Side-chain swaps in a nanobody against an acyl carrier protein

The target was an acyl carrier protein from Actinomycetes: MNKTDVVAVIIEELGARGCHLSGADLESDLIGAGMNSVNLVRVLSSLENRFDIEFDSSGFFTRPVTIARLEAEITSRVG

The starting nanobody, numbered sequentially along its chain: QVQLVESGGGLVQAGGSLRLSCAASGSITSLNIMGWYRQAPGKQRELVAAIVSFSGPEYADSVKGRFTLSRDNAKNTVYLQMNSLKPEDTAVYYCNVERRGSYWGQGTQVTVSS

The predicted pose of the binder on its target:
């Protein structure tokens, strides 16, 4: 699965929770773009289920959560 | 699995206060959502308040300013302080833990008399 496919899935999952972004928004801080932490954790859980992966929970919110960050973390964990 | 122990419900007069607590135990990842929902007779279960591990709480509009949700992450325990209670707050209050699955408590009755 390539980077573009992963990004598309992330955008879809964000849109399902009311956060409507595009490929131009890869570096936007999702909390600053209207996501609250509850909905963001739900997006993470959906992505974990969809890609059959597990994100590292330790210190997760100590850095901005962006589409680019999520894509990189997913790509590194899919086998 | 996950077990939830709720406490603190009861009967109180309007204007009074109650404090609910819910302790989660079992196989729970450190990043989770804990919160409270309520269901009054003849109504749908509705969110009251929720909090992510290591983050601030979110509230339903109907309880903002009156209810405070806090969390002890080390104990996976949440506390709902309910102040200025109204008869319309009467409901069964359910604790919930959510992360890749959803777990519910048995519910605790809160009754606010006028």
């Amino acid at each position: 699965m390539n980077k573009t496919d992963v990004v598309a899935v992330i955008i879809e999952e964000l849109g399902a929770r009311g956060c409507h972004l595009s490929g131009a928004d890869l570096e936007s801080d999702l909390i600053g773009a209207g996501m609250n932490s509850v909905n963001l954790v739900r997006v993470l859980s959906s992505l974990e289920n969809r890609f059959d992966i597990e994100f590292d929970s330790s210190g997760f919110f100590t850095r901005p959560v962006t589409i680019a960050r999520l894509e990189a973390e997913i790509t590194s964990r899919v086998g | 699995q996950v077990q939830l122990v709720e406490s603190g419900g009861g009967l109180v007069q309007a204007g009074g206060s109650l404090r609910l607590s819910c302790a989660a135990s079992g196989s729970i990842t450190s990043l989770n959502i804990m919160g409270w929902y309520r269901q009054a007779p003849g109504k749908q279960r509705e969110l009251v308040a929720a909090i992510v591990s290591f983050s601030g709480p979110e509230y339903a509009d109907s309880v903002k300013g009156r209810f405070t949700l806090s969390r002890d992450n080390a104990k996976n325990t949440v506390y709902l302080q309910m102040n200025s209670l109204k008869p319309e707050d009467t409901a069964v209050y359910y604790c919930n833990v959510e992360r890749r699955g959803s777990y519910w408590g048995q519910g605790t009755q809160v009754t606010v008399s006028s």

All structures and binding outcomes here were computed, and none was checked by experiment.

The first step was Ser55Glu + Arg100Asp. The binder's Ser55, in CDR2, had hydrogen-bonded to target Ser37. Its Arg100, in CDR3, had lain against target Ser45 and Glu48, with a salt bridge to Glu48 and a hydrogen bond to Asn49. The variant was predicted to bind worse, and the starting design remained the baseline. No reliable pose emerged. An aspartate facing Glu48 would plausibly be repelled, although the two swaps were not separated.

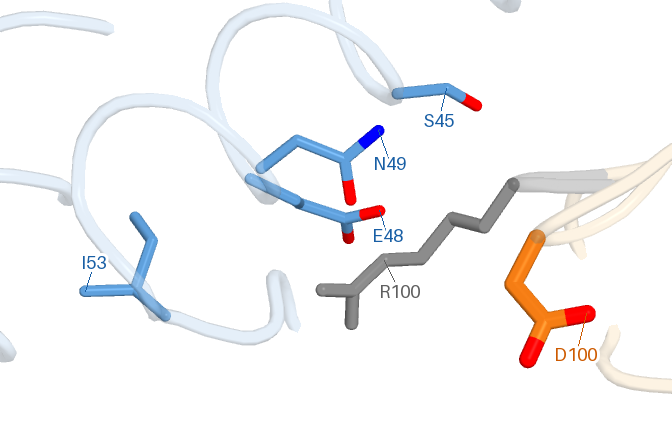
Arg100Asp laid onto the earlier pose near target Ser45, Glu48 and Asn49, with the old side chain gray, the new one orange and target residues blue. Dashes in these pictures mark polar contacts in a single prediction; the discussion ignores those that don't recur across predictions.

Next came Ser30Ala + Ser55Gln. Ser30, in CDR1, had only grazed target Ser57, while Ser55 had its hydrogen bond to target Ser37. The calculation favored the pair, which became the baseline. Ala30 remained marginal, but Gln55 packed against target Ser37 and Phe61, and the binder's Tyr37 gained a hydrogen bond to target Arg42. Glutamine's longer reach to the aromatic ring was a likely contributor, though this step alone could not assign credit.

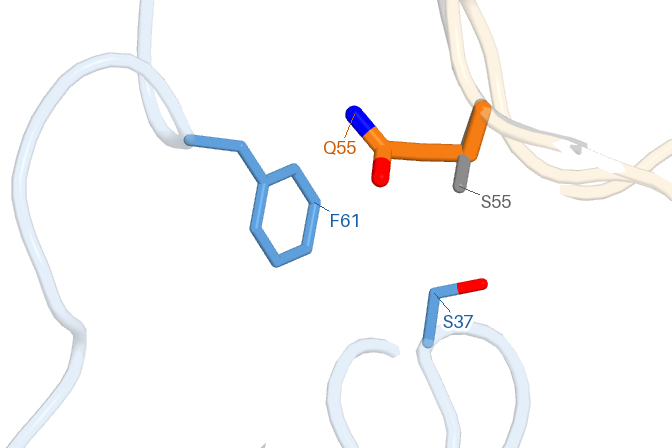
Ser55Gln beside target Ser37 and Phe61.

Ala50Tyr + Glu58Trp put two large rings into CDR2. Ala50 had scarcely reached target Val38, and Glu58 had rested on target Asn36 and Val38. Predicted binding was far worse, and both swaps were dropped. Tyr50 packed on Val38, but Trp58 found no stable contact. The binder's Tyr37 lost target Arg42, Gln55 lost target Phe61, and Leu31 moved from target Val41 to Leu44. One or both rings may have been too bulky to let the binder sit as before.

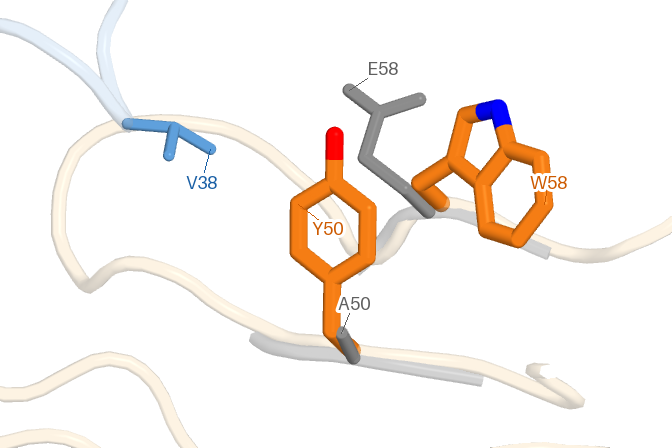
Glu58Trp and Ala50Tyr near target Val38, with the old binder laid onto the new pose.

Arg99His changed a CDR3 residue that had hydrogen-bonded to target Ser45, partly through the backbone, and formed a salt bridge with target Glu48. It was strongly disfavored by the calculation and set aside. The variant could not be placed on the target with confidence. Histidine is shorter than arginine and mostly neutral, so it probably could not maintain the salt bridge.

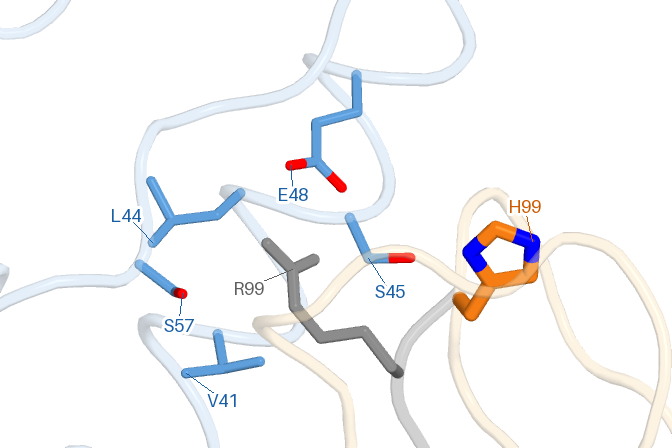
Arg99His with target Val41, Leu44, Ser45, Glu48 and Ser57.

Glu58Asp shortened the side chain lying on target Asn36 and Val38 while keeping its charge. Predicted binding was essentially unchanged, so Glu58 stayed. Asp58 only brushed target Asn36, Ser37 and Val38, which suggested that the glutamate's packing had contributed little.

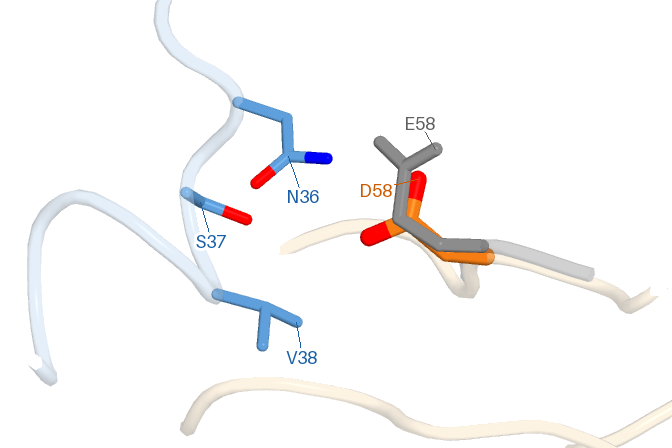
Glu58Asp near target Asn36, Ser37 and Val38.

Glu58Asn removed the charge from that same contact with target Asn36 and Val38. The calculation again showed no real preference, and the baseline stood. Asn58 made the same faint contacts as the aspartate. Apparently neither a negative charge nor glutamate's full length was needed here.

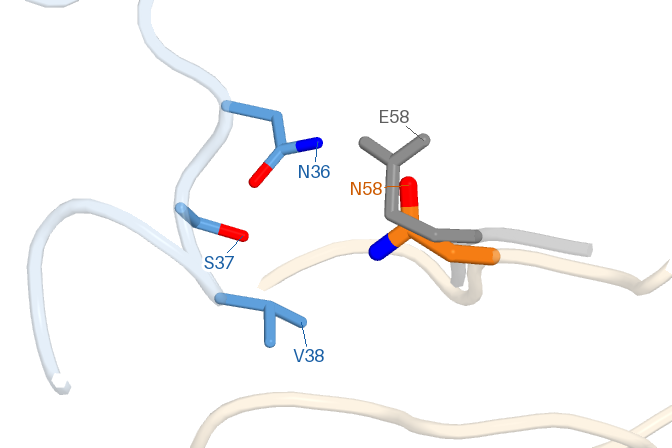
Glu58Asn near target Asn36, Ser37 and Val38.

Arg99Met offered a long, nonpolar replacement for the arginine that engaged target Ser45 and Glu48. This design was predicted to bind much worse and was discarded. As with histidine, there was no trustworthy pose. Methionine has much of arginine's reach but lacks its charged, hydrogen-bonding tip, so the two results together pointed to that tip as the important feature.

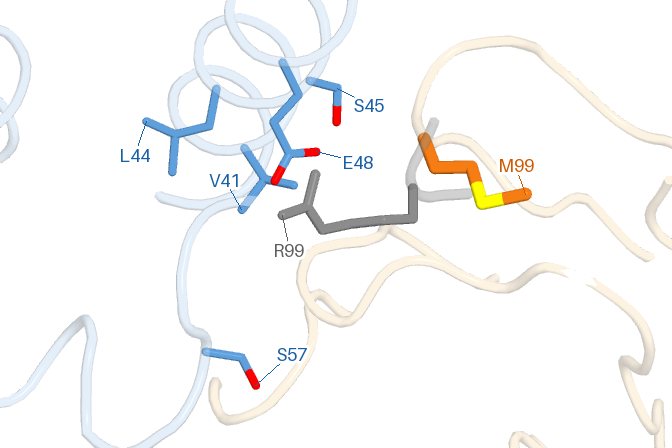
Arg99Met with target Val41, Leu44, Ser45, Glu48 and Ser57.

The following step was Ile33Leu + Gln55Met. Ile33, in CDR1, had packed on target Val38 and Val41, and Gln55 on target Ser37 and Phe61. The calculation disfavored the combination, and neither swap was kept. Met55 retained both partners, whereas Leu33 held only Val38. Despite some gains elsewhere, the binder's Leu31 also lost target Val41, Val52 lost target Val38, and Arg99 lost a hydrogen bond to target Ser45. Leucine's different branching may have loosened the fit over the valines, but the methionine could also have been responsible.

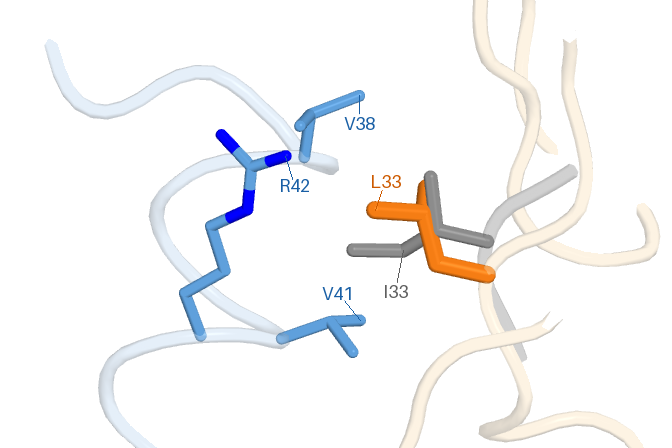
Ile33Leu with target Val38, Val41 and Arg42.

In Asn32Ser + Arg100His, the CDR1 asparagine had made no lasting contact, while Arg100 had engaged target Ser45, Glu48 and Asn49. The variant was predicted to bind better and took over as the baseline. Ser32 made no steady contact either. His100 still packed on Ser45 and Glu48, with a hydrogen bond to Glu48 replacing the salt bridge. The binder's Ile33 also reached target Arg42, and Val52 reached target Phe61. Position 100 thus seemed not to need arginine's charge, although the gain could have come from either swap.

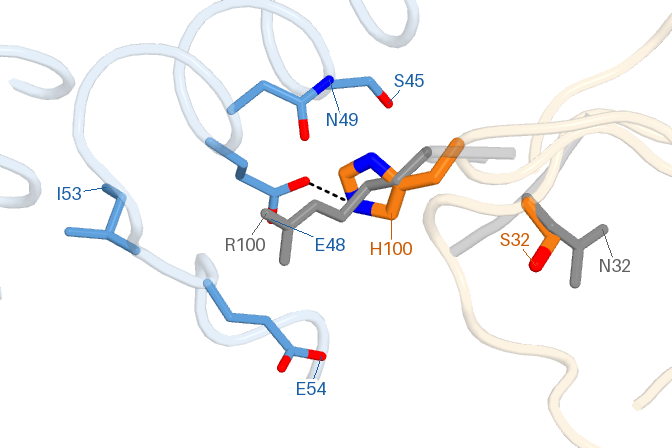
Arg100His and Asn32Ser, with target Ser45, Glu48, Asn49, Ile53 and Glu54.

Gln55Ile placed a branched hydrophobic residue where glutamine had lain against target Ser37 and Phe61. Predicted binding fell, and the glutamine was retained. Ile55 touched the same residues, though the binder's Ile33 lost target Arg42. The local contacts did not explain the drop, but extra hydrophobicity beside Phe61 was evidently no guarantee of improvement.

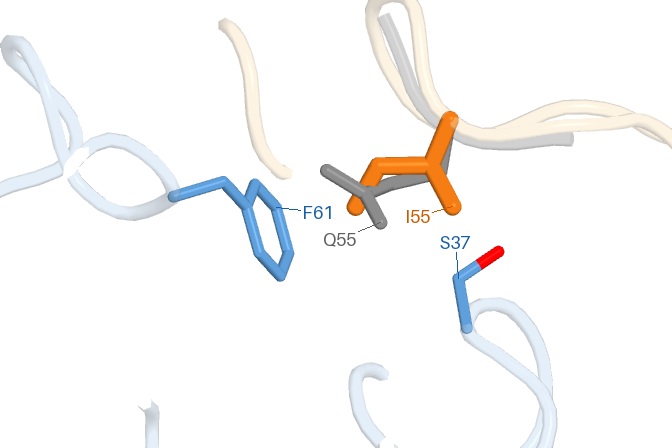
Gln55Ile beside target Ser37 and Phe61.

Thr29Gln + Glu98Trp altered a CDR1 threonine that just skimmed target Ser57 and a CDR3 glutamate that formed a salt bridge with target Arg42. The calculation heavily disfavored the pair, leaving the baseline as it was. The complex had no dependable pose. Trading a charge partner for a bulky neutral ring was the likelier cause, though Glu98Trp was never tried alone.

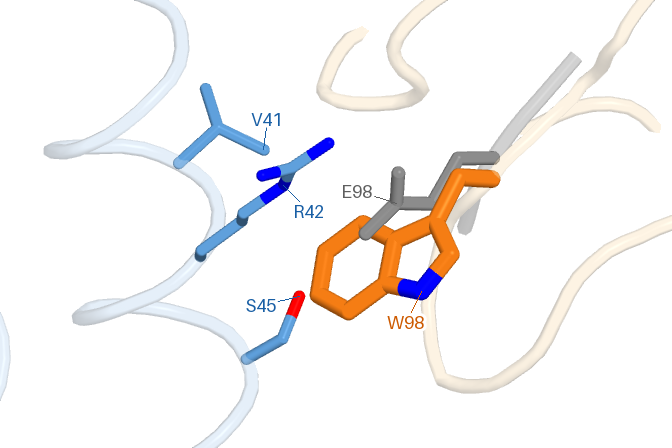
Glu98Trp with target Val41, Arg42 and Ser45.

Ala50Leu enlarged the CDR2 alanine that had been only in faint contact with target Val38. It was favored by the calculation and carried forward. Leu50 packed on Val38, and the neighboring contacts rearranged: the binder's Phe54 gained target Ser37 and Val41, while Ala30 picked up target Phe61 as Val52 and Gln55 lost it. Leucine probably filled spare room beside the valine. Tyrosine had reached Val38 too, but its larger ring, or the tryptophan introduced with it, may have cancelled the benefit.

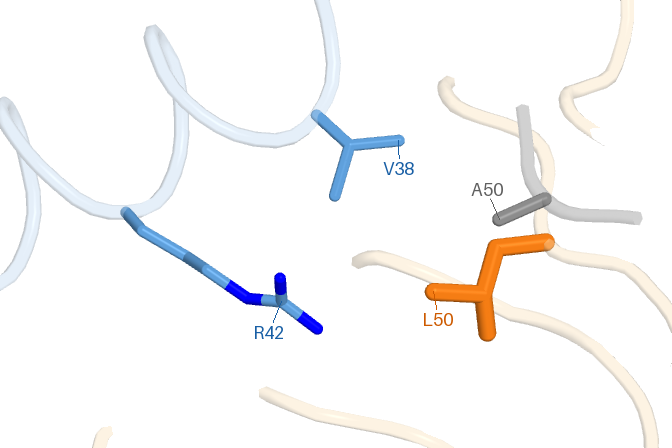
Ala50Leu near target Val38 and Arg42.

Phe54Gly removed a CDR2 ring that was packed against target Ser37, Val41 and Phe61. The result was predicted to bind better, and it became the baseline. Gly54 had no stable contact of its own, but the binder's Val52 and Gln55 returned to target Phe61, while Ala30 let go of it. The ring may have competed with its neighbors for that surface, or glycine may have let the loop bend more comfortably. A side chain that touches the target is not necessarily helping.

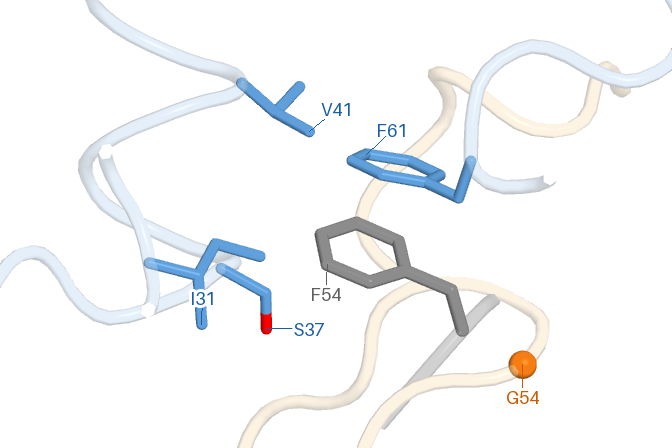
Phe54Gly with target Ile31, Ser37, Val41 and Phe61.

Val52Ala trimmed the CDR2 residue nestled among target Ser37, Val38, Val41 and Phe61. Predicted binding dropped sharply, so the valine stayed. Ala52 reached only Ser37, and the binder's Gln55 lost Phe61 as well. Removing valine's methyl groups most likely left a gap in the middle of the hydrophobic contact.

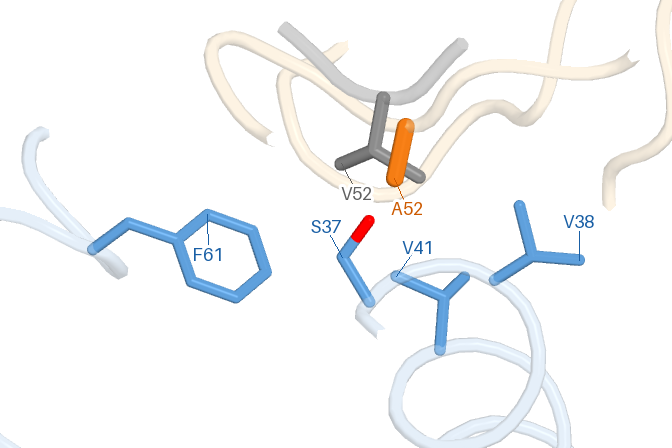
Val52Ala among target Ser37, Val38, Val41 and Phe61.

Ser53Thr added a methyl group to a CDR2 residue that had only brushed target Phe61. The calculation strongly disfavored it, and it was not adopted. Thr53 lightly touched target Ser57 and Phe61. New polar contacts appeared elsewhere, including a salt bridge from the binder's Arg99 to target Glu54, but Leu31 and Val52 both lost Phe61, and Glu58 lost target Asn36. Branching next to the backbone may have shifted the loop, at a cost in packing that the polar gains did not repay.

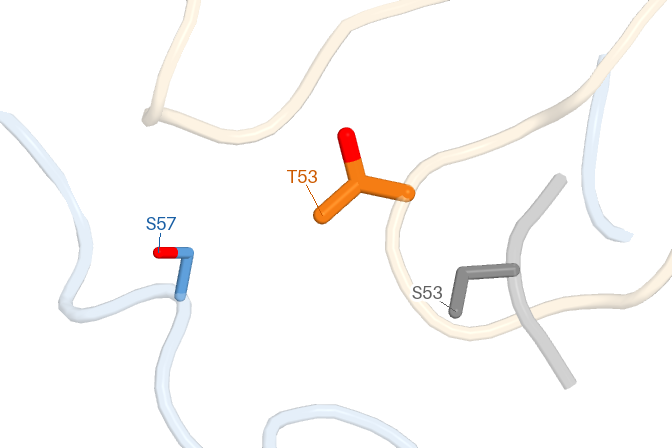
Ser53Thr near target Ser57.

Ser53His replaced the same serine, at the fringe of target Phe61, with a ring. This variant was predicted to bind about as well as the baseline, which kept its serine. His53 likewise only grazed Phe61. Since histidine is larger than threonine but unbranched at its first side-chain carbon, shape near the backbone seemed to matter more here than size.

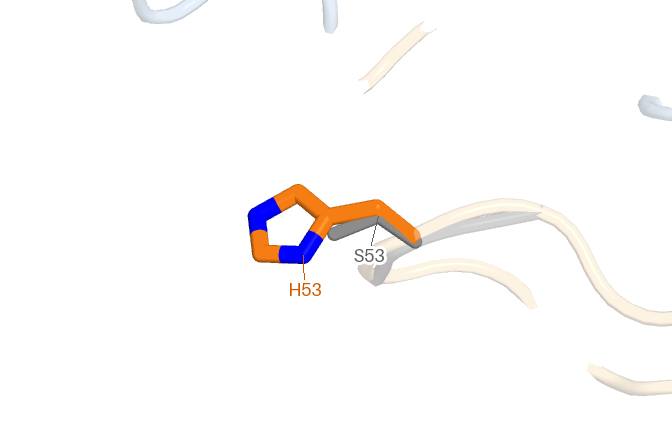
Ser53His, with no target residue near enough to be drawn.

Leu31Trp enlarged a CDR1 residue that by then rested on target Ser57, Phe60 and Phe61. It was predicted to bind worse and was left out. Trp31 kept those partners and added target Val41, Leu44 and Phe55, but the binder's Val52 lost target Ser37 and Phe61, and Gln55 also lost Phe61. The large ring probably made its own contacts at the expense of CDR2's fit.

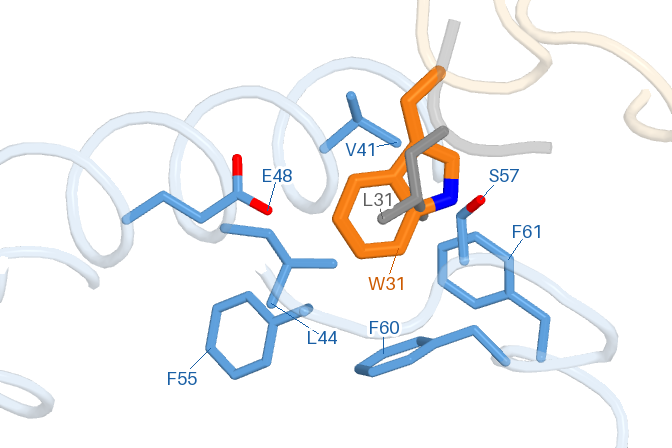
Leu31Trp with target Val41, Leu44, Phe55, Ser57, Phe60 and Phe61.

Gln55Ser restored the starting residue in place of the glutamine lying on target Ser37 and Phe61. The reversal was disfavored by the calculation, and Gln55 remained. Ser55 recovered its hydrogen bond to Ser37 but did not pack on Phe61, while the binder's Leu31 gained target Leu44. This single swap supported the idea that glutamine's packing was worth more than serine's hydrogen bond.

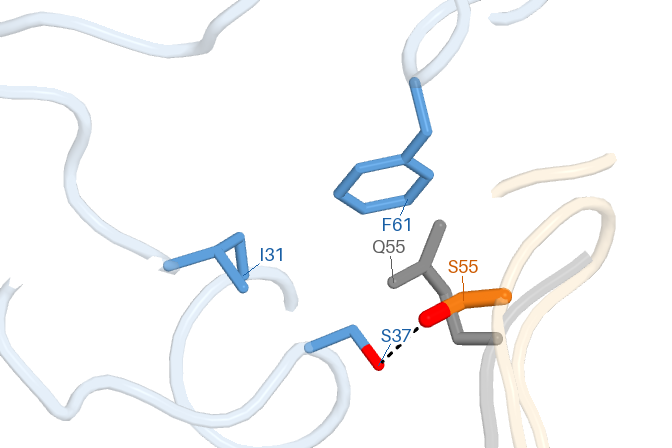
Gln55Ser with target Ile31, Ser37 and Phe61.

The best design overall carried Ser30Ala + Asn32Ser + Ala50Leu + Phe54Gly + Ser55Gln + Arg100His. It had a confidently modelled interface and was predicted to bind far better than the starting nanobody.

Its sequence was: QVQLVESGGGLVQAGGSLRLSCAASGSITALSIMGWYRQAPGKQRELVALIVSGQGPEYADSVKGRFTLSRDNAKNTVYLQMNSLKPEDTAVYYCNVERHGSYWGQGTQVTVSS

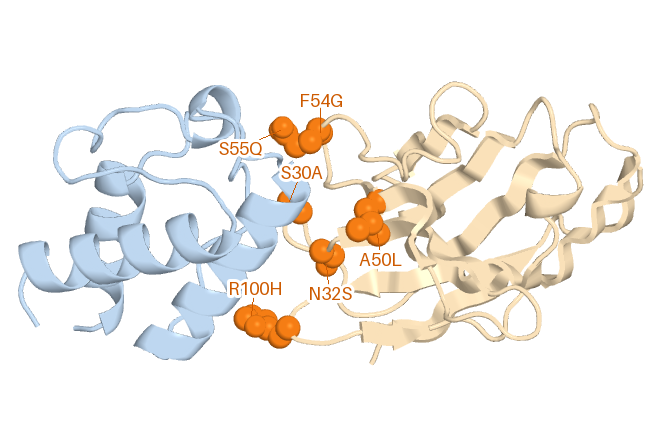
The whole final complex, with the target pale blue, the binder pale orange and the side chains that differ from the start as orange spheres.

The predictions favored medium-sized hydrophobic side chains over the target's Val38, Val41, Phe60 and Phe61. On the binder, Val52 sat at the center, Leu50 covered target Val38, Ile33 spanned both valines, and Leu31 lay on the phenylalanines. Glutamine at binder position 55 was preferred to serine or isoleucine against target Ser37 and Phe61, and glycine was preferred to phenylalanine at 54.

Along the target's polar helix face, the calculations favored complementary partners from CDR3. Arg99, paired with target Ser45 and Glu48, tolerated neither replacement tried. Glu98 opposite target Arg42 and a hydrogen-bonding histidine at 100, beside target Glu48 and Asn49, were also supported, though only by paired swaps. Binder position 58 accepted smaller polar residues with or without charge.

The predictions argued against shrinking the binder's Val52, placing threonine at 53, installing tryptophan at 31 or removing arginine at 99. With less certainty, they also disfavored an acid at 100, tryptophan at 98, and large rings at 50 and 58 together. Added bulk was favored where it appeared to fill a gap, and disfavored where it seemed to pull neighboring residues off the target.